# Varying a minibinder against UBC9

The surface in question on UBC9, the SUMO-conjugating enzyme, runs from the end of its first helix through a loop and onto the neighboring strands, with the C-terminal tail alongside. It mixes charged side chains with aromatic and aliphatic ones. The starting design was a helical minibinder of 64 residues.

Target sequence: MSDLCKQRLQEERKNWRKDHPYGFLCKPTKSTDGTLNLMRWEATLPGKTGTPWEGGEYKLQLEFPRSYPQDPPVVRFTPALFHPNVYPDGKICLSIIGYAWKPAITLKEILLGVQELLDTPNLASPANGPAYNLKKKSPAQYEKRIREIAKANAPKDQD

Starting binder: MSVKERIREIVRKYFPDDEEFRRVLRRNSTYLKALWNDAEEGEMTPEEALELAEKLIKYLYRRR

The two are predicted to dock like this:
């Protein structure tokens, strides 16, 4: 008998490998013995074109509960990102992985939602005081800070 | 020919100008490296990696 959680995560992996948003990476991590750990995934997503986040690549960790898909994963930026809806430990506050979670929500939808959240913060639910305060007090300096973050998170030159 | 080299040939096909070729490789290096590493480690076939790479590069070319 297959575990519903394991079966669903295997389906998410198959679907992701066949089709995912351009430039997004998302895959299970490996355990210390080298086997796949389906309960913890790593991801990288690009900043959306046309936003101050553009050019940056932002790393994420997804931790799935054994009750998945009944309950959502915990999603964190690693390292934590300067953003009004990102807690100091990197945890992302986003409705579709919280109070609006539905078991049918896919990893693709989660990651697209996180990308959209970057440039459309929810100012009614601040998780990061300094980022929230800067955006309210000085939108121009907030945007400048975001562009500096994007530059710092751009792919490094390598050969 | 390695998967890395075949991916670079795909980028060169769509972006033959040296400046754009290097820019596209640099800006997408994280994703493209993940593809060829996965192919080399057996996590996907070389053909799957090349298909995903070309999908991205064609998309970028159409938006230029």
């Amino acid at each position: 008998m297959s575990d519903l959680c394991k079966q669903r995560l295997q389906e998410e992996r198959k679907n992701w490998r066949k089709d995912h948003p351009y430039g997004f990476l998302c895959k299970p991590t490996k355990s210390t013995d080298g086997t796949l750990n389906l309960m913890r995934w790593e991801a990288t997503l690009p900043g959306k074109t046309g936003t101050p986040w553009e050019g940056g690549e932002y790393k994420l960790q997804l931790e799935f509960p054994r009750s998945y898909p009944q309950d959502p994963p915990v999603v964190r930026f690693t390292p934590a990102l300067f953003h009004p809806n990102v807690y100091p430990d990197g945890k992302i506050c986003l409705s579709i992985i919280g109070y609006a979670w539905k078991p049918a929500i896919t990893l693709k939808e989660i990651l697209l939602g996180v990308q959209e959240l970057l440039d459309t913060p929810n100012l009614a639910s601040p998780a990061n005081g300094p980022a929230y305060n800067l955006k309210k007090k000085s939108p121009a300096q907030y945007e400048k800070r975001i562009r500096e973050i994007a530059k710092a998170n751009a792919p490094k030159d390598q050969d | 020919m390695s998967v890395k080299e075949r991916i670079r040939e795909i980028v060169r096909k769509y972006f033959p100008d040296d400046e754009e070729f290097r820019r596209v490789l640099r800006r997408n290096s994280t994703y493209l490296k993940a593809l060829w590493n996965d192919a080399e480690e057996g996590e996907m076939t070389p053909e799957e990696a090349l298909e995903l790479a070309e999908k991205l590069i064609k998309y970028l070319y159409r938006r230029r």

All structures and effects on binding here were computed, and none was tested by experiment. Each variant was built from, and compared with, the best design so far.

## Ala34Gly/Leu52His/Tyr59His

Compared with the start, Ala34Gly/Leu52His/Tyr59His was predicted to bind better, and it became the best design so far. In helix 3, His52 kept leucine's packing against the target's His20 and added a hydrogen bond to the target's Arg17 backbone, which leucine's side chain cannot make. His59 lay against the target's Tyr22, as tyrosine had. In helix 2, Gly34 gave up most of alanine's contact with the target's Leu25.

The binder's Glu41 also gained a salt bridge to the target's Lys27, while its Glu43 lost a backbone hydrogen bond to the target's Arg17. No single mutation could be credited.

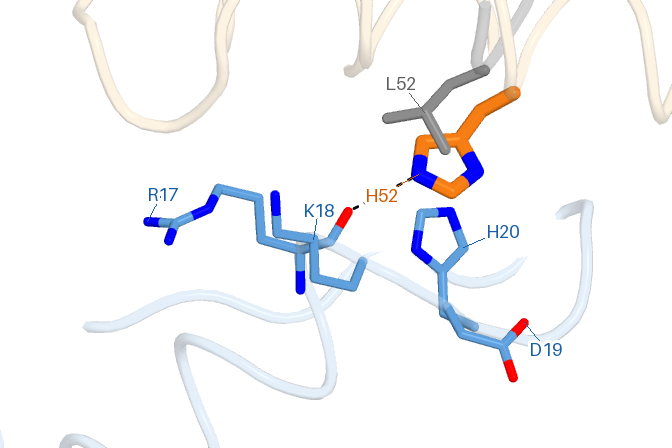
Leu52His beside target residues Arg17 to His20, with the old side chain gray, the new one orange and the target blue. Each close-up shows one of several predicted models, with close polar atoms joined by dashes; the description keeps to bonds found in a majority of the models.

## Ser29Asp/Glu41Ala/Lys55Gln

Ser29Asp/Glu41Ala/Lys55Gln was a large predicted loss for binding. Ala41 in helix 2 and Gln55 in helix 3 gave up salt bridges to the target's Lys27 and Asp19, respectively. Asp29, in helix 2, lost serine's faint contact with the target's acidic tail. Poorer charge matching was a plausible cause.

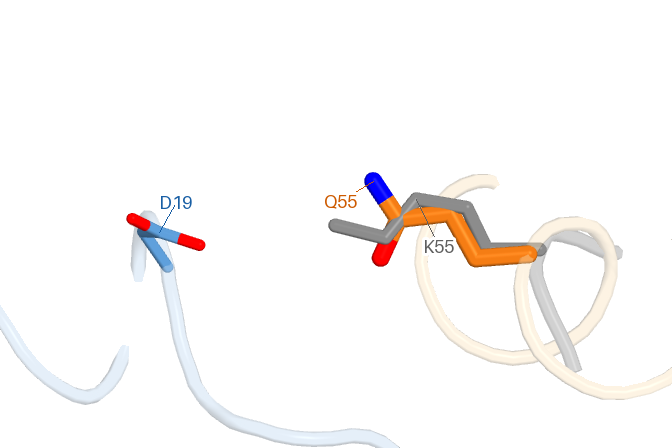
Lys55Gln beside the target's Asp19.

## Leu25Arg

The Leu25Arg change was neutral for predicted binding and was not kept. In helix 2, leucine had only grazed the target's Gln158, whereas arginine hydrogen-bonded to the backbone of the target's Asp159. Chain ends are often mobile, which may explain why the bond brought no benefit.

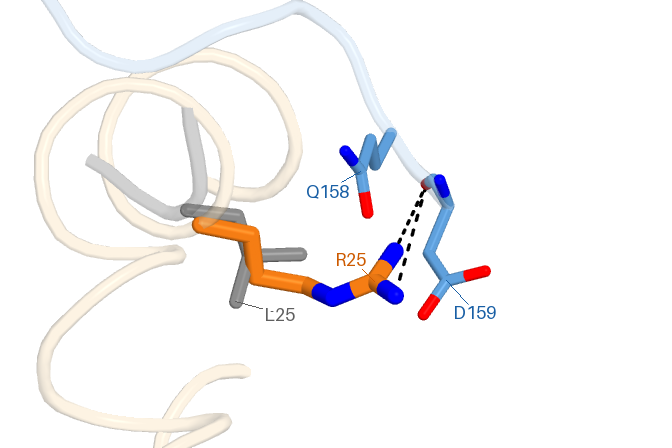
Leu25Arg near the target's Gln158 and Asp159.

## Tyr31Thr

With Tyr31Thr, predicted binding came out far weaker than for the best design so far. This helix 2 tyrosine had hydrogen-bonded to the target's His20 and nestled against His20, Gly23, Phe24 and Leu25. With threonine, the binder could not be placed reliably, suggesting that the patch needed tyrosine's particular combination of ring and hydroxyl.

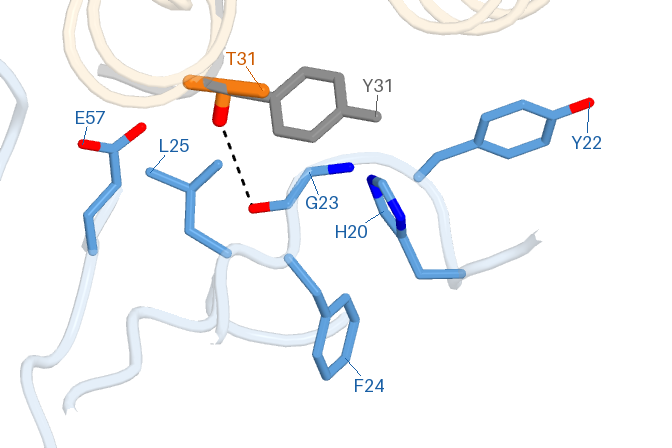
Tyr31Thr with the target's His20, Gly23, Phe24 and Leu25.

## Arg27Pro/Glu48Asn/His59Gln

Next came Arg27Pro/Glu48Asn/His59Gln, which diminished predicted binding. In helix 3, Asn48 traded glutamate's packing and salt bridge with the target's Arg17 for a hydrogen bond to its backbone, and Gln59 added a hydrogen bond to the target's Tyr22. Position 27 stayed peripheral, but proline may have strained helix 2.

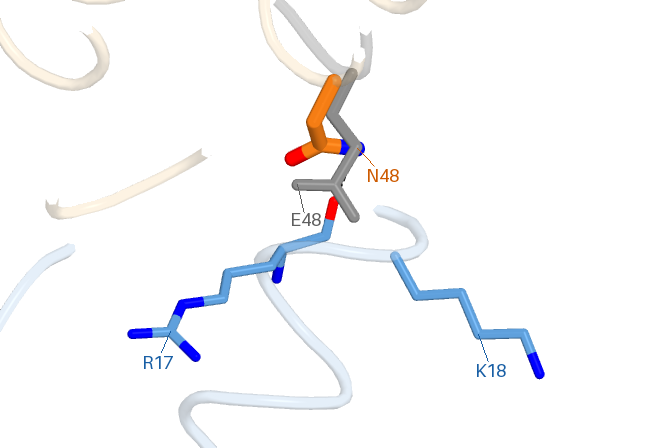
Glu48Asn beside the target's Arg17 and Lys18.

## Glu9Ala/His52Asp/Arg63Gln

Adding Glu9Ala/His52Asp/Arg63Gln was expected to make binding much weaker. Positions 9 and 63, in helices 1 and 3, had no lasting target contact before or after. Asp52 formed a salt bridge with the target's Arg17 but lost histidine's backbone hydrogen bond and its packing on the target's His20. The binder's Glu41 and Lys55 lost their salt bridges too, so the new charge pair may have cost the surrounding fit.

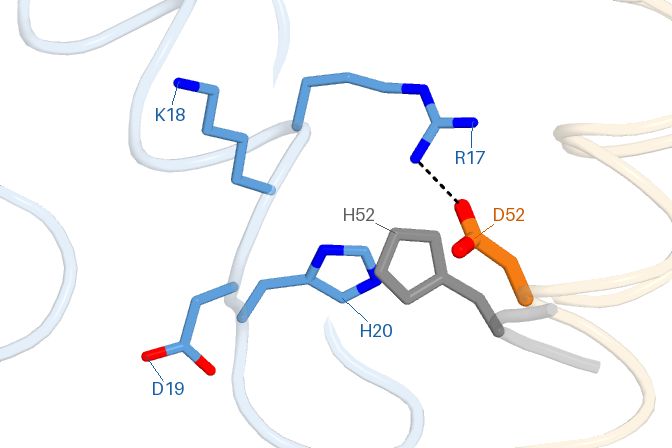
His52Asp beside target residues Arg17 to His20.

## Thr30Val/Leu35Tyr/Glu48Asp

Against the best design so far, Thr30Val/Leu35Tyr/Glu48Asp was predicted to bind far worse. No dependable binding arrangement emerged, leaving the cause open. In helix 2, valine removed the hydroxyl that had bonded to the target's Glu57, and tyrosine added bulk near the target's His20 and Leu25. Asp48 shortened the side chain that had reached the target's Arg17.

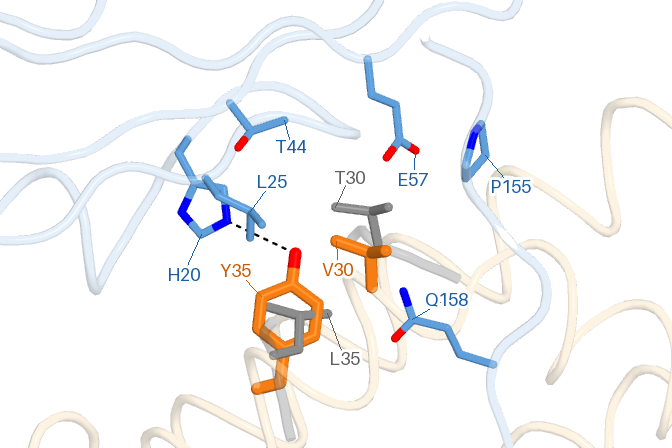
Thr30Val and Leu35Tyr with the target's His20, Leu25 and Glu57.

## Thr30Asn/Met44Ile/Lys55Glu

Thr30Asn/Met44Ile/Lys55Glu was a loss for modeled binding. Asn30 preserved the hydrogen bond to the target's Glu57, and Ile44, in the loop between helices 2 and 3, packed against the target's Arg17 as methionine had. Glu55 rested on the target's Tyr22 instead of pairing with its Asp19. Placing an acid near that aspartate may have been unfavorable.

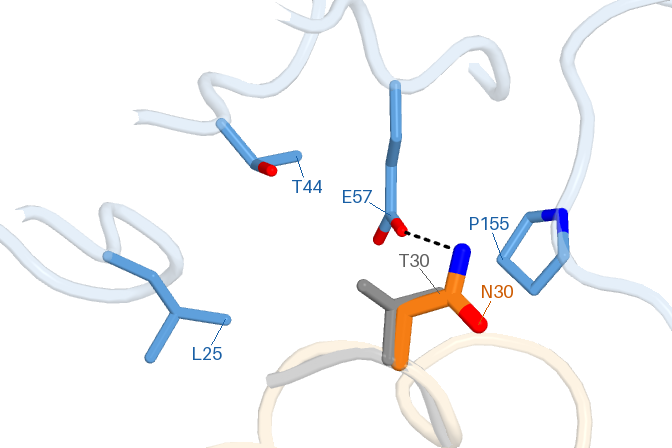
Thr30Asn near the target's Glu57 and Pro155.

## Leu25Thr/Arg26Phe/Glu48Asp

The Leu25Thr/Arg26Phe/Glu48Asp change made no real difference to predicted binding and was set aside. In helix 2, Thr25 fell out of contact, while Phe26 packed along the target's Pro155 to Asp157, a stretch arginine had hardly reached. Asp48 switched its salt bridge from the target's Arg17 to Lys18. Gains and losses may have canceled.

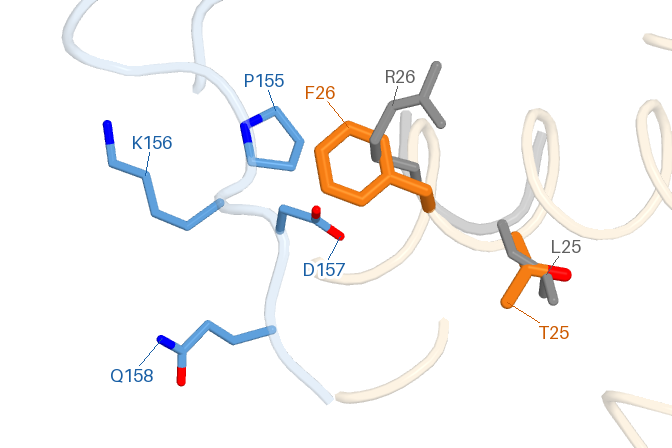
Arg26Phe and Leu25Thr beside target residues Pro155 to Gln158.

## Leu56Phe

With Leu56Phe, computed binding came out stronger, making this the best design so far. Both side chains at this helix 3 position packed against the target's Tyr22, but the broader aromatic ring probably fitted it better. The binder's Lys55 lost its salt bridge to the target's Asp19, so that pairing appeared dispensable here.

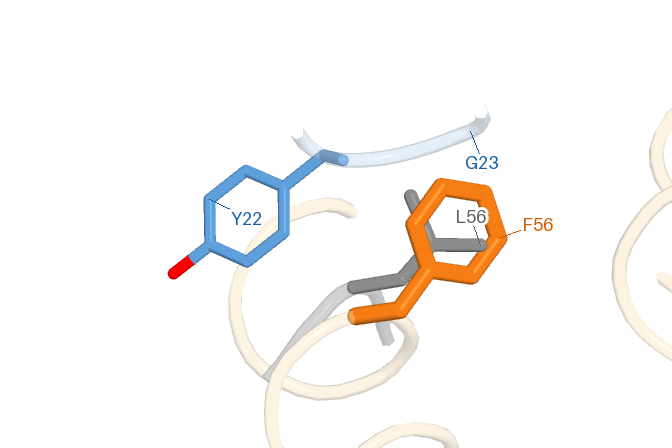
Leu56Phe beside the target's Tyr22 and Gly23.

## Ser2Thr/Arg22Gln/Glu40Ala

Ser2Thr/Arg22Gln/Glu40Ala left predicted binding essentially unaffected and was not carried forward. Position 2, at the N-terminus, and positions 22 and 40, in helix 2, made no persistent target contact with either side chain.

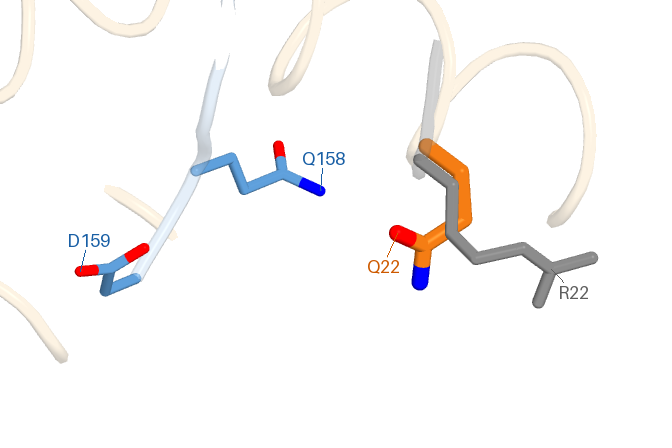
Arg22Gln with the target's Gln158 and Asp159.

## Arg22Gln/Glu43Gln/Met44Ile

Adding Arg22Gln/Glu43Gln/Met44Ile was expected to make binding tighter, and this became the best design so far. Gln22 stayed out of contact, and Ile44 kept the packing on the target's Arg17. In the loop, Gln43 exchanged a salt bridge with the target's Arg13 for hydrogen bonds to that residue and to the target's Pro28 backbone. An amide can both donate and accept hydrogen bonds, which may have suited this spot, though the mutation was not tested alone.

Nearby, the binder's Glu41 gained a backbone hydrogen bond with the target's Lys30, and Phe56 reached the target's Gly23. The binder's Thr30 lost its hydrogen bond to the target's Glu57.

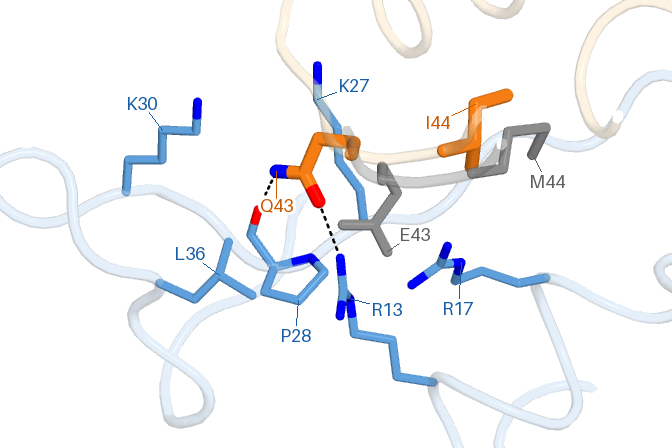
Glu43Gln and Met44Ile with the target's Arg13, Arg17, Lys27 and Pro28.

## Tyr31Lys/Asp38Glu/Glu41Met

Relative to the best design so far, Tyr31Lys/Asp38Glu/Glu41Met was predicted to bind far worse. These helix 2 mutations removed the ring beside the target's His20, lengthened one acid paired with the target's Lys27 and eliminated the other. The complex could not be modeled with confidence, and any of them could have contributed.

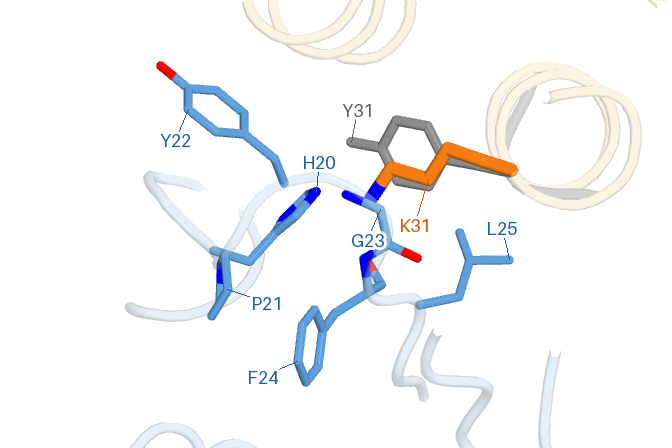
Tyr31Lys near target residues His20 to Leu25, with the variant laid onto the earlier design's pose.

## Lys33Gln

Lys33Gln was binding-neutral in the prediction and was not kept. In helix 2, glutamine packed against the target's Gln158, which lysine had only brushed. Once again, extra contact with the tail seemed to add little.

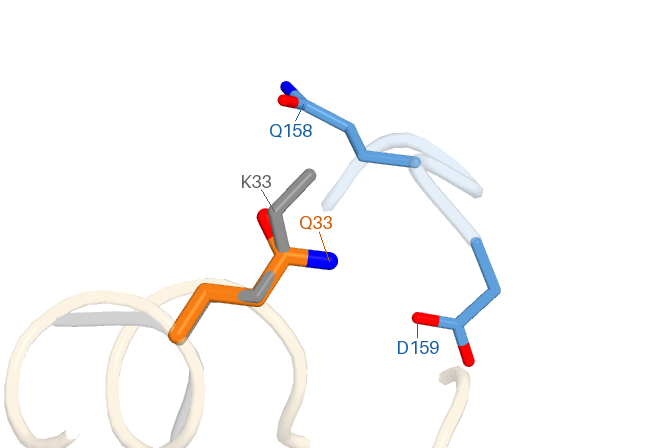
Lys33Gln near the target's Gln158 and Asp159.

## Arg26Ile

The Arg26Ile change hurt predicted binding. Arginine had lightly touched the target's Pro155 to Asp157, and isoleucine held no contact. Over in helix 3, Phe56 lost its packing on the target's Tyr22 and Gly23, hinting that the binder had shifted.

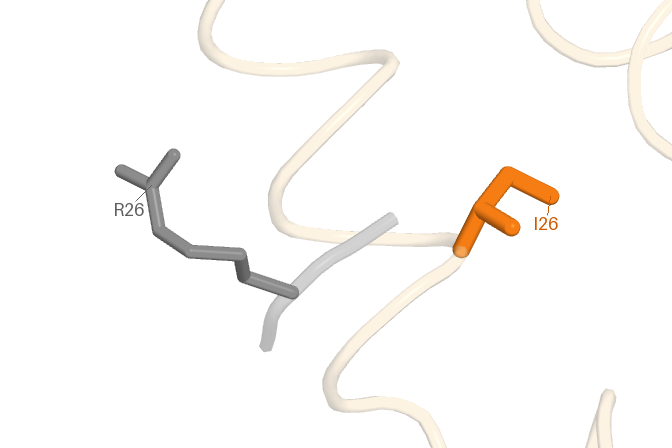
Arg26Ile, with the old binder laid onto the new pose and no target residue close enough to draw.

## Ser29Arg/Gln43Glu/His59Tyr

With Ser29Arg/Gln43Glu/His59Tyr, modeled binding came out weaker. Arg29 reached further than serine, hydrogen-bonding to the backbone of the target's Lys156 and Gln158, and Tyr59 packed on the target's Tyr22 as histidine had. Glu43 regained the salt bridge to the target's Arg13 but lost glutamine's hydrogen bonds. This fitted a preference for glutamine without proving it.

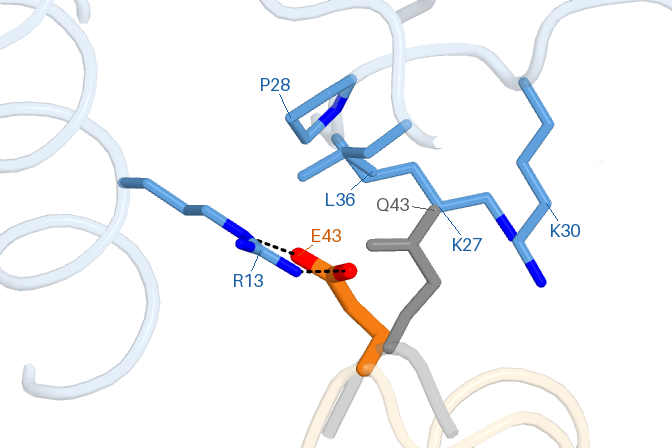
Gln43Glu with the target's Arg13, Lys27 and Pro28.

## Arg26Phe

Examined alone, Arg26Phe diminished predicted binding. Unlike in the earlier combination, phenylalanine found no stable hold on the target's tail, and the binder's Phe56 lost contact with the target's Gly23. The effect apparently depended on the rest of the binder, and the local contacts did not explain it well.

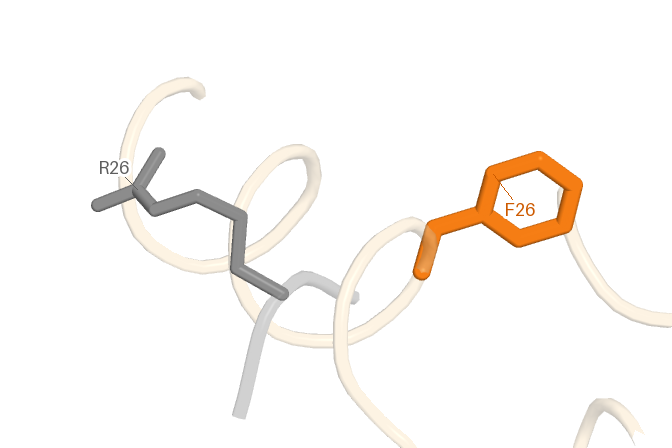
Arg26Phe, with the old binder laid onto the new pose and no target residue near enough to show.

## Arg27Phe/Tyr31Glu/Glu41Pro

Adding Arg27Phe/Tyr31Glu/Glu41Pro was expected to make binding much weaker. Arg27 had only skimmed the target's Pro155, but Glu31 put a charge where tyrosine had packed, and Pro41 removed an acid paired with the target's Lys27 and may have distorted helix 2. The binder's placement became uncertain.

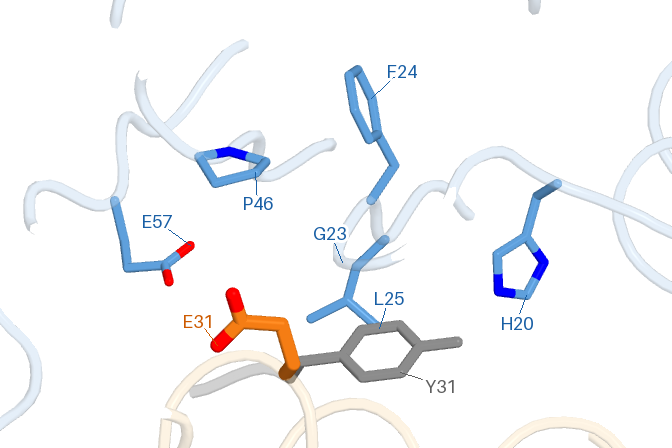
Tyr31Glu with the target's His20 and Gly23 to Leu25, the variant laid onto the earlier design's pose.

## Tyr31Trp/Lys33Ser/Phe56Leu

Compared with the best design so far, Tyr31Trp/Lys33Ser/Phe56Leu was predicted to bind far worse, with no reliable bound structure. Ser33 replaced a peripheral lysine, and Leu56 removed the ring against the target's Tyr22. Tryptophan is bulkier than tyrosine and lacks its hydroxyl, so aromatic character alone may not have sufficed at position 31.

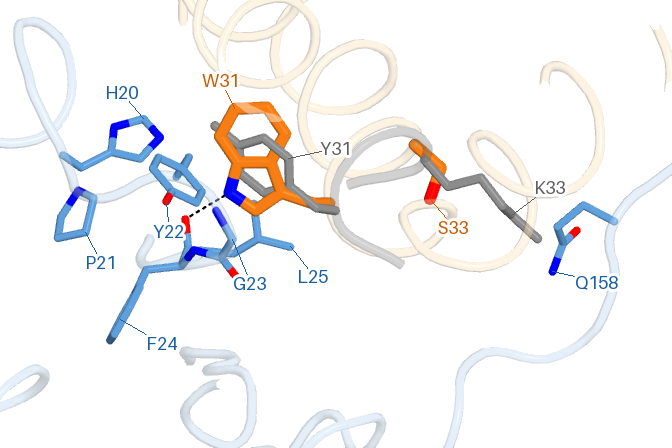
Tyr31Trp and Lys33Ser with target residues His20 to Leu25 and Gln158.

## What this target wants from a binder

The best design overall carried Arg22Gln/Ala34Gly/Glu43Gln/Met44Ile/Leu52His/Leu56Phe/Tyr59His. It was predicted to bind far better than the start, with a confidently modeled interface.

Final binder: MSVKERIREIVRKYFPDDEEFQRVLRRNSTYLKGLWNDAEEGQITPEEALEHAEKFIKHLYRRR

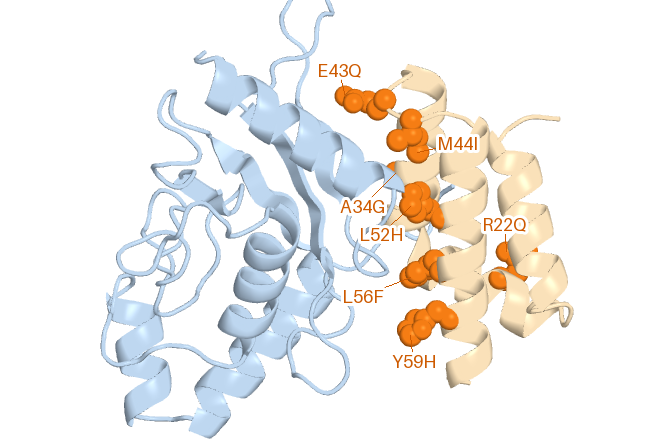
The final complex, with the target pale blue, the binder pale orange and side chains that differ from the start as orange spheres.

The predictions favored tyrosine at binder position 31, against the target's His20 and Gly23 to Leu25. Every variant that replaced it lost a reliable placement, though only threonine was tested alone. They also favored phenylalanine over leucine at position 56, against the target's Tyr22.

The remaining preferences came from combined mutations and were less certain. They included histidine at 52, for packing and backbone hydrogen bonding, and glutamine at 43, between the target's Arg13 and Pro28. The binder's acidic Asp38 and Glu41 met the target's Lys27, and its Glu48 and Ile44 met the target's Arg17. Thr30 and His59 completed the binder's packing, on the target's Glu57 and Tyr22, respectively.

The predictions argued against replacing the binder's Tyr31 or putting a hydrophobic residue at position 26 in this design and, more tentatively, against removing the acid at 41, adding acids at 52 or 55, or introducing proline into helix 2. Extra contacts with the target's tail brought no predicted gain.